The site on this Rikenellaceae type IV secretion protein Rhs posed a problem of mixed chemistry. Its strands and loops set acidic and basic side chains among leucines and tyrosines, so a nanobody had to cover nonpolar surface while accommodating charges of both signs. All structures and binding effects described here were predicted by computation, not measured in a laboratory.

Target sequence: MKTKIFIIIILSLCGLSLPAQDKPSKSNLTVKEWNIDAGSNQKVLDHLTIYNESGKKIEEAEYDRKGQKWRKKFEYSPDGKLQRVLTYDSSNRLDNIRKFEFNELGRKKTEYVYDSKGKLKRCKVYEYSYAASGD

Starting nanobody: QVQLQESGGGLVQAGGSLRLSCAGSGRISNLDEMAWFRQAPGKEREFVSSISWFSGSTVYRDSVKGRFTIARDNAANAVYLQMNSLKPEDTAVYYCAAKTILSTEWYWGQGTQVTVSS

Predicted structure:
């Protein structure tokens, strides 16, 4: 009680702007979504999402009554762009890897899709053009 | 297992140049990316530069852009870092790193010391 009052006063007196307290932080957040059976009141995990310290999604999984349906892990390059997505099947075995490369403007340049053995299955190359501007 | 061996570190005066080399061996047939990281005493390891193995696309830490150049030699399974206009702030142990297509973690070399005197 007293400590919370002092914290608020100190933040105001130090001229600190209120942090994103009006918008919940995703930093180090884990979200579990549960389905509750109305008949039995049994609780069954439905979805899991995990965020890193920067508030970026690093893991996501979906479940049903049989267990995991799929799981994804998200990797970021040092400049903060989504670099790779690893997708796992219901047995938690690697199914595929998507790797993204970006151009100097931050737009996707290339997407690579690899199978579970690391073999490149396809790539998509993005081409950008602008219509000539009218005078 | 990917094994990495750095070389080319040393002592150099500010404004000078060094070229680091890293040779990969072991299970390197599925290389995806090679990179350089560095760690100054008492600091966390930080990214310096990377190169995509097949496309040749490069990424640089902002503080080294225009001064450092990463290059690859696919036939030699090697990556290089040309470091120009060196500053005392560049003093660190430099680590070579590699990822394969299937790896979720970097493989690391043992590091090479770079010391830039004022």
């Amino acid at each position: 009680m007293k400590t919370k009052i002092f914290i608020i006063i100190i933040l105001s007196l130090c001229g600190l702007s209120l942090p994103a307290q009006d918008k919940p932080s995703k930093s180090n957040l884990t979200v579990k979504e549960w389905n509750i059976d109305a008949g039995s009141n049994q609780k069954v995990l439905d979805h899991l999402t995990i965020y890193n310290e920067s508030g970026k999604k690093i893991e996501e999984a979906e479940y049903d009554r049989k267990g995991q349906k799929w799981r994804k892990k998200f990797e970021y390059s040092p400049d903060g762009k989504l670099q790779r997505v690893l997708t796992y099947d219901s047995s938690n075995r690697l199914d595929n890897i998507r790797k993204f490369e970006f151009n100097e403007l931050g737009r996707k340049k290339t997407e690579y899709v690899y199978d579970s053995k690391g073999k490149l299955k396809r790539c998509k190359v993005y081409e950008y053009s602008y219509a000539a501007s009218g005078d | 297992q990917v094994q990495l061996q750095e070389s080319g570190g040393g002592l150099v005066q500010a404004g000078g140049s060094l070229r680091l080399s890293c040779a990969g061996s072991g299970r390197i047939s599925n290389l995806d990316e090679m990179a350089w990281f560095r760690q100054a005493p008492g600091k966390e390891r930080e990214f310096v530069s990377s190169i995509s193995w097949f496309s040749g696309s490069t990424v640089y830490r902002d503080s080294v852009k225009g001064r450092f150049t990463i290059a690859r030699d696919n036939a030699a399974n090697a990556v290089y870092l040309q470091m120009n206009s060196l500053k005392p702030e560049d003093t660190a142990v430099y680590y070579c790193a590699a990822k394969t297509i299937l790896s979720t973690e970097w493989y690391w070399g043992q590091g090479t010391q770079v010391t830039v005197s004022s």

Residues are numbered sequentially along each chain, not by an antibody scheme. In the starting model, the binder's first recognition loop, CDR1, used D32 to form a salt bridge with target K99 and E33 to hydrogen-bond to target Q83. In CDR2, S52 and S55 hydrogen-bonded to target E101, while framework F47 rested on target P78. In CDR3, the binder's own K99 paired with target E75, I101 and S103 made backbone hydrogen bonds to target R84, and L102 lay against target K117 and G118. Each design was built on the best so far, the current lead.

## Design 1: positions 33 and 52

Mutating E to P at position 33 and S to G at position 52 was expected to weaken binding. The original side chains had hydrogen-bonded to target Q83 and E101, which neither replacement could do. The variant could not be placed reliably on the target, so the loss of those bonds was only a likely explanation.

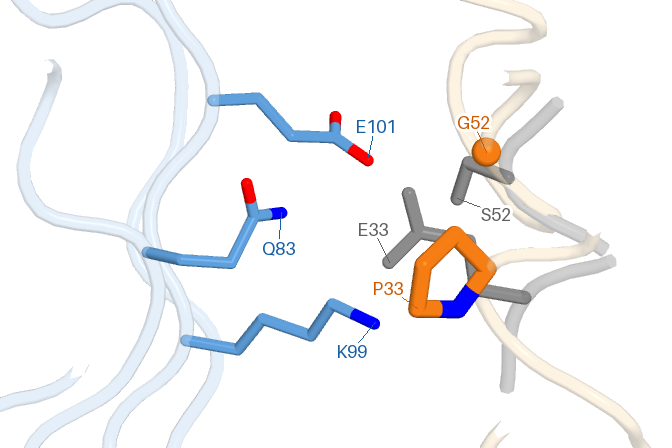
E to P at position 33 and S to G at position 52, with old side chains gray, new ones orange, and target Q83, K99 and E101 blue. Each close-up shows one of several predicted models, with close polar atoms joined by dashes; a bond that most other predictions lack is treated as absent in the text.

## Design 2: positions 33 and 52 again

The variant with E to Q at position 33 and S to R at position 52 showed a predicted loss in affinity. Glutamine could in principle still bond to target Q83, and arginine might have paired with target E101, but no dependable pose emerged. The missing charge or the added bulk may have been responsible. The starting nanobody remained the lead.

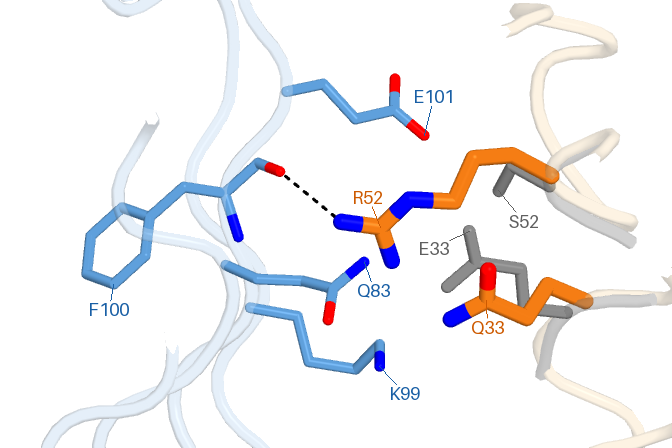
S to R at position 52 and E to Q at position 33, with target Q83, K99 and E101.

## Design 3: position 100

Carrying T to Y at position 100, the binder was predicted to bind better than the current lead. Both residues only grazed target R84, so local contacts did not explain the gain. Elsewhere, binder E33 acquired a salt bridge with target K99, suggesting an indirect effect on how the nanobody sat. Y100 was carried forward.

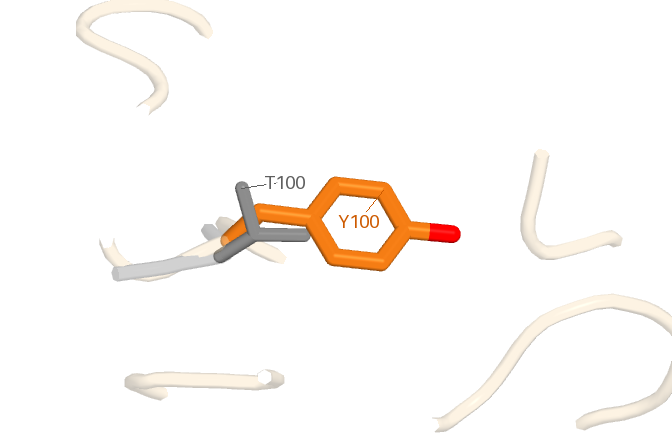
T to Y at position 100, with no target residue near enough to draw.

## Design 4: position 102

Mutating L to M at position 102 was expected to weaken binding. Methionine kept leucine's contacts with target K117 and G118 and added L94 and S116. Wider contact thus failed to account for the result; holding a more flexible side chain still may have carried a cost. Leucine stayed.

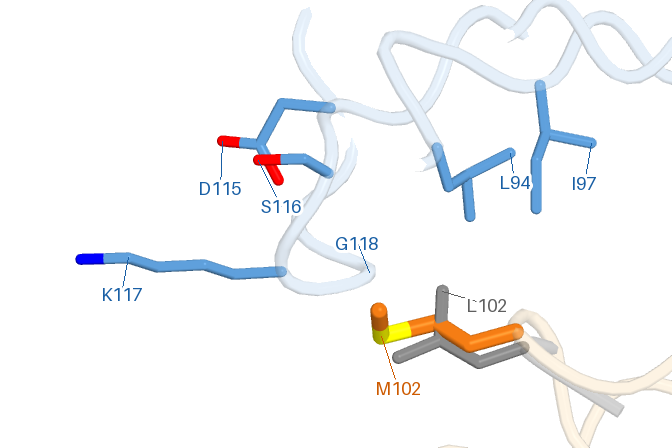
L to M at position 102, beside target L94, S116, K117 and G118.

## Design 5: positions 59, 101 and 103

Combining V to A at position 59, I to H at position 101 and S to N at position 103 gave a large computed loss in affinity. Binder I101 had covered target Y114 and G118, a surface that might suit polar histidine less well. V59 had only brushed target D79, and S103 had bonded through backbone. Without a trustworthy pose, no single mutation could be blamed, and none was kept.

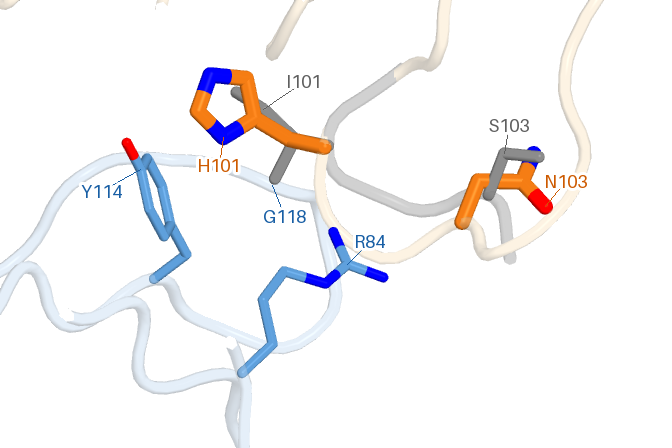
I to H at position 101 and S to N at position 103, overlaid on the earlier design's pose with target R84, Y114 and G118.

## Design 6: position 103

With S to P at position 103, modelled binding fell below that of the current lead. The backbone hydrogen bond to target R84 vanished, and proline found no stable contact. Binder L102 gained packing against target L94 and I97, and T104 against R84, but binder E33 and S52 let go of target K99, and binder K99 lost target E75. Proline restricts the backbone and lacks an amide hydrogen, so it plausibly shifted CDR3 at the expense of these polar links.

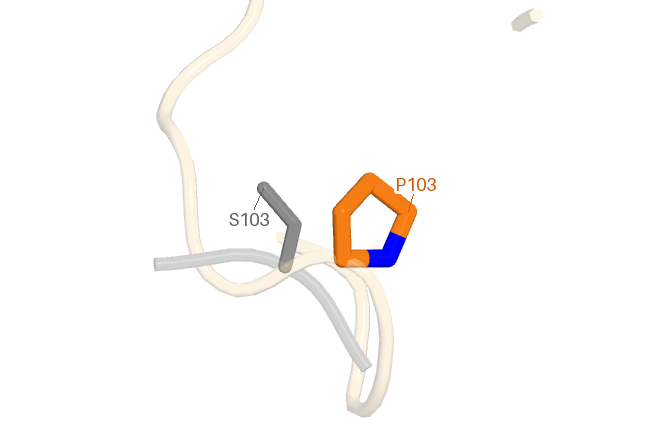
S to P at position 103, with no target residue within drawing range.

## Design 7: positions 52, 100 and 102

Together, S to K at position 52, Y to T at position 100 and L to F at position 102 were expected to weaken binding greatly. In the lead, binder S52 bonded to both target K99 and E101, so lysine risked crowding and repulsion by the former. The design also undid the favorable tyrosine and introduced a ring where leucine had met target K117 and G118. Any of these could have mattered, as the pose was unresolved.

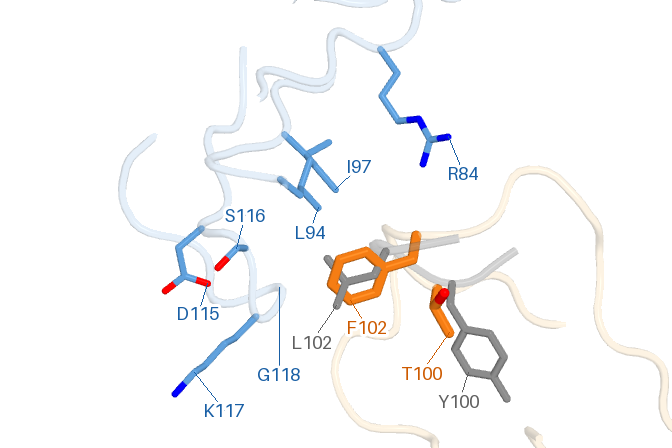
L to F at position 102 and Y to T at position 100, with target R84, L94, K117 and G118.

## Design 8: positions 55, 102 and 103

The variant with S to G at position 55, L to Q at position 102 and S to L at position 103 showed a steep drop in predicted affinity. Glycine removed the hydroxyl available to target E101, glutamine made a packing residue polar, and leucine added bulk at a backbone link to target R84. The model gave no firm placement to distinguish these possible causes.

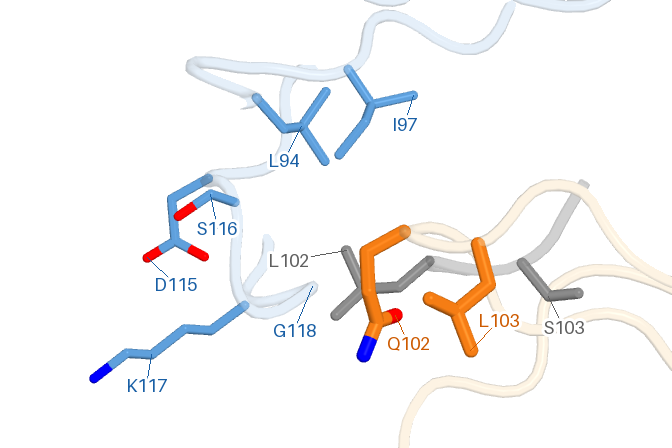
L to Q at position 102 and S to L at position 103, with target L94, I97, K117 and G118.

## Design 9: positions 30, 32 and 99

Carrying N to L at position 30, D to Y at position 32 and K to R at position 99, the binder was predicted to be much weaker than the current lead. Binder N30 had scarcely reached the target, but D32 had formed salt bridges with target R84 and K99, which tyrosine could not replace. Binder K99 had paired with target E75 close to target R84, where a larger cation might fit poorly. The new geometry was uncertain.

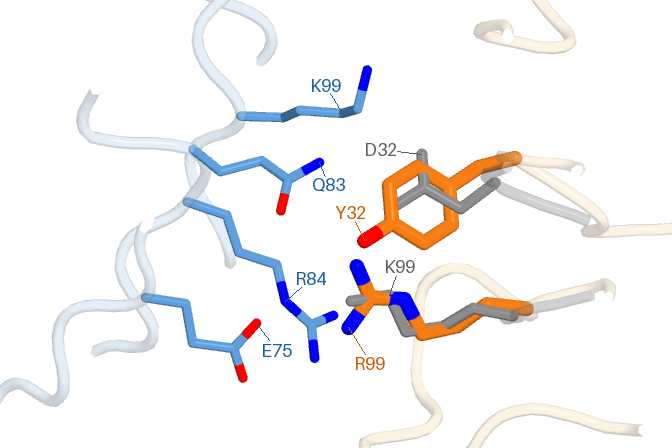
D to Y at position 32 and K to R at position 99, with target E75, Q83, R84 and K99.

## Design 10: positions 32, 59 and 104

Mutating D to W at position 32, V to Y at position 59 and T to M at position 104 was expected to weaken binding severely. No reliable complex emerged. Binder V59 and T104 had made only glancing contacts, so the lost aspartate salt bridges were again a suspect, though all three mutations added bulk.

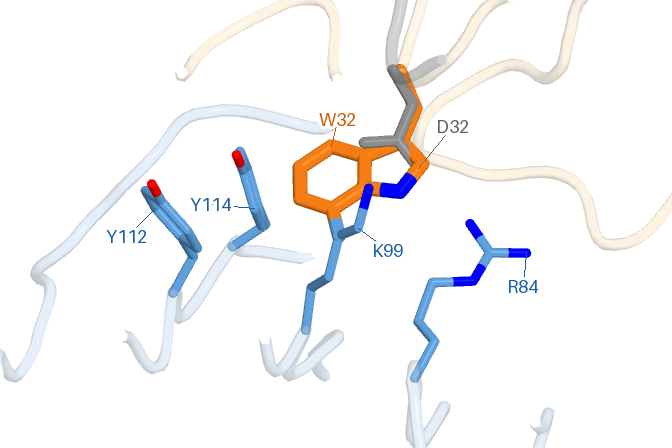
D to W at position 32, with target R84, K99, Y112 and Y114.

## Design 11: position 32

On its own, D to R at position 32 produced a large loss in computed affinity, isolating this position's importance. Although the variant had no convincing pose, the likely cause was a long, positive side chain replacing the acid that had paired with target R84 and K99. Like tyrosine and tryptophan, arginine was bigger and offered no negative charge.

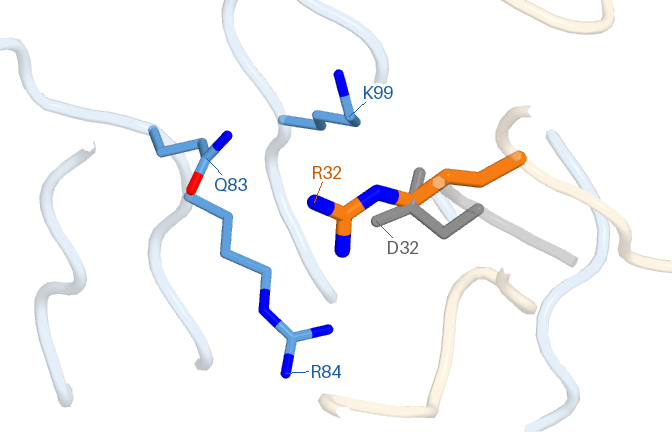
D to R at position 32, with target Q83, R84 and K99.

## Design 12: positions 59 and 102

With V to M at position 59 and L to T at position 102, predicted binding was greatly improved over the current lead. Where valine had skimmed target D79, the longer methionine lay along S77, P78 and D79. Threonine kept target K117 and exchanged G118 for L94.

Elsewhere, binder N30 gained a hydrogen bond to the backbone of target K117, F54 met target L120, and T104 met target L86. More reach at one position and less bulk at the other may have seated the nanobody better, but neither mutation was tested alone. Both were carried forward.

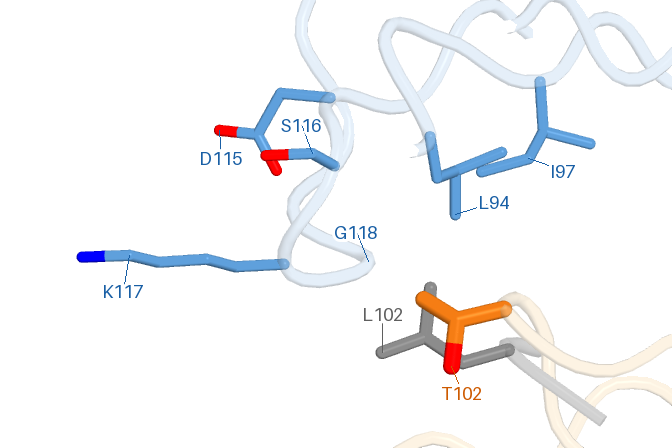
L to T at position 102, with target L94, I97, K117 and G118.

## Design 13: positions 52 and 55

Mutating S to G at position 52 and S to Y at position 55 was expected to weaken binding sharply. Both serines had bonded to target E101, and S52 also to target K99. Glycine has no hydroxyl and tyrosine holds its own much farther out, so this network probably broke, although no pose was secure enough to show it.

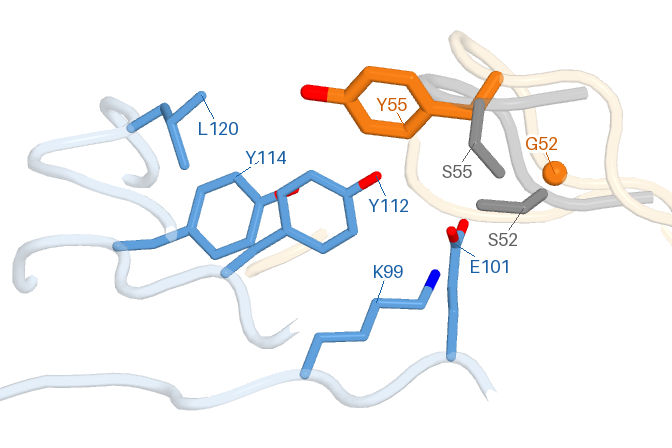
S to Y at position 55 and S to G at position 52, with target K99, E101 and Y112.

## Design 14: positions 31, 57 and 102

The variant with L to I at position 31, S to T at position 57 and T to F at position 102 suffered a large predicted loss in affinity. The first two were conservative changes at residues with little or no target contact, whereas T102 had nestled against target L94 and K117. As in design 7, phenylalanine accompanied an unresolved pose, suggesting, without proving, that it was too bulky.

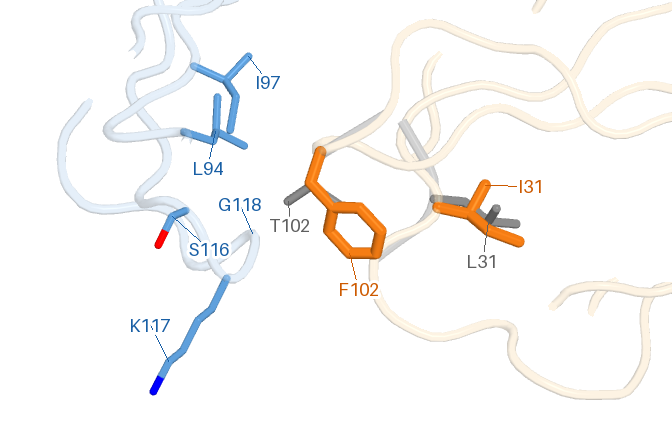
T to F at position 102 and L to I at position 31, with target L94, I97, K117 and G118.

## Design 15: positions 55 and 59

Carrying S to D at position 55 and M to V at position 59, the binder was modelled as far weaker than the current lead. Aspartate replaced a hydrogen bond to target E101 with a nearby like charge, and valine retained only P78 of methionine's target contacts. Binder E33 also lost its links to target Q83 and K99, and S52 its bond to target K99. Repulsion and reduced packing may both have contributed.

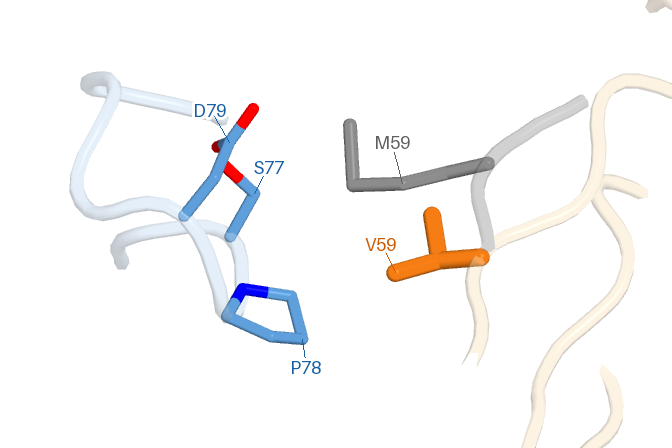
M to V at position 59, with target S77, P78 and D79.

## Design 16: positions 30, 54 and 103

Mutating N to G at position 30, F to R at position 54 and S to E at position 103 was expected to improve binding. Arginine preserved phenylalanine's packing against target Y112 and L120 and added a hydrogen bond to Y114, as suits a long side chain with a polar tip. Glutamate kept the backbone bond to target R84, while glycine gave up the bond to target K117. Arginine was a plausible but unproven source of the gain, and all three mutations were kept.

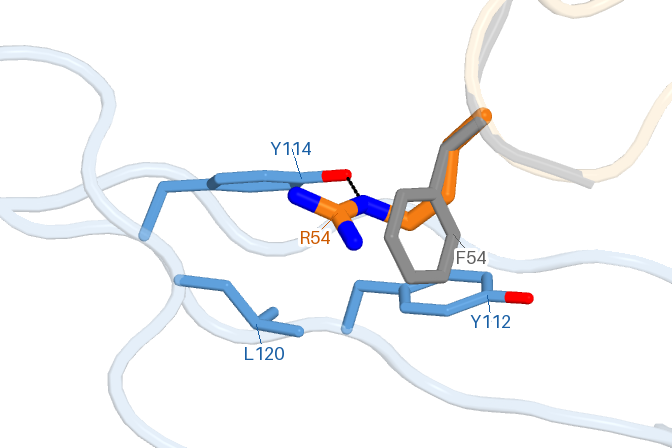
F to R at position 54, with target Y112, Y114 and L120.

## What the predictions favored

Design 16 was the best overall, with a confidently modelled interface and far better predicted binding than the start. It carried G30, R54, M59, Y100, T102 and E103.

Final sequence: QVQLQESGGGLVQAGGSLRLSCAGSGRISGLDEMAWFRQAPGKEREFVSSISWRSGSTMYRDSVKGRFTIARDNAANAVYLQMNSLKPEDTAVYYCAAKYITETEWYWGQGTQVTVSS

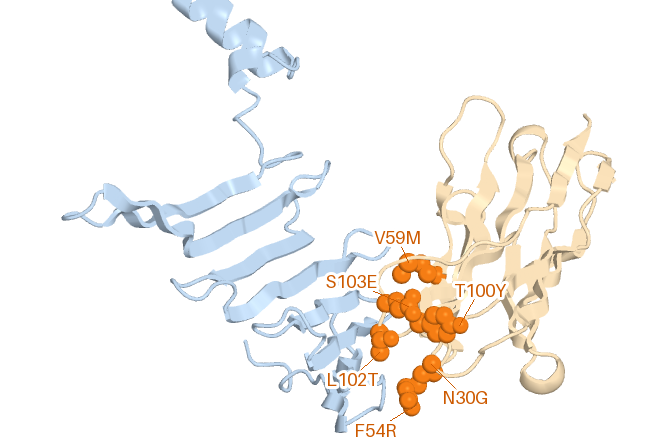
The whole final complex, with the target pale blue, the binder pale orange, and side chains that differ from the start as orange spheres.

The predictions favored a closely matched polar core: aspartate at binder position 32 for target R84 and K99, glutamate at 33 for target Q83 and K99, and small hydroxyl side chains at 52 and 55 for target E101. In CDR3, they favored keeping lysine at 99 opposite target E75, along with backbone hydrogen bonds from Y100, I101 and position 103 to target R84.

Around that core, the preferred binder packed F47 and a long, nonpolar M59 against the target loop containing P78, set R54 and I101 against target Y114, and used compact threonines at 102 and 104. Several of these choices were tested only in combination, and F47 was never varied.

Single mutations argued against arginine at 32, proline at 103 and methionine at 102. Combined mutations cautioned, less directly, against aromatic rings at 32 or 102, replacing E33 or I101, glycine or bulky residues at 52 and 55, and an acid facing target E101.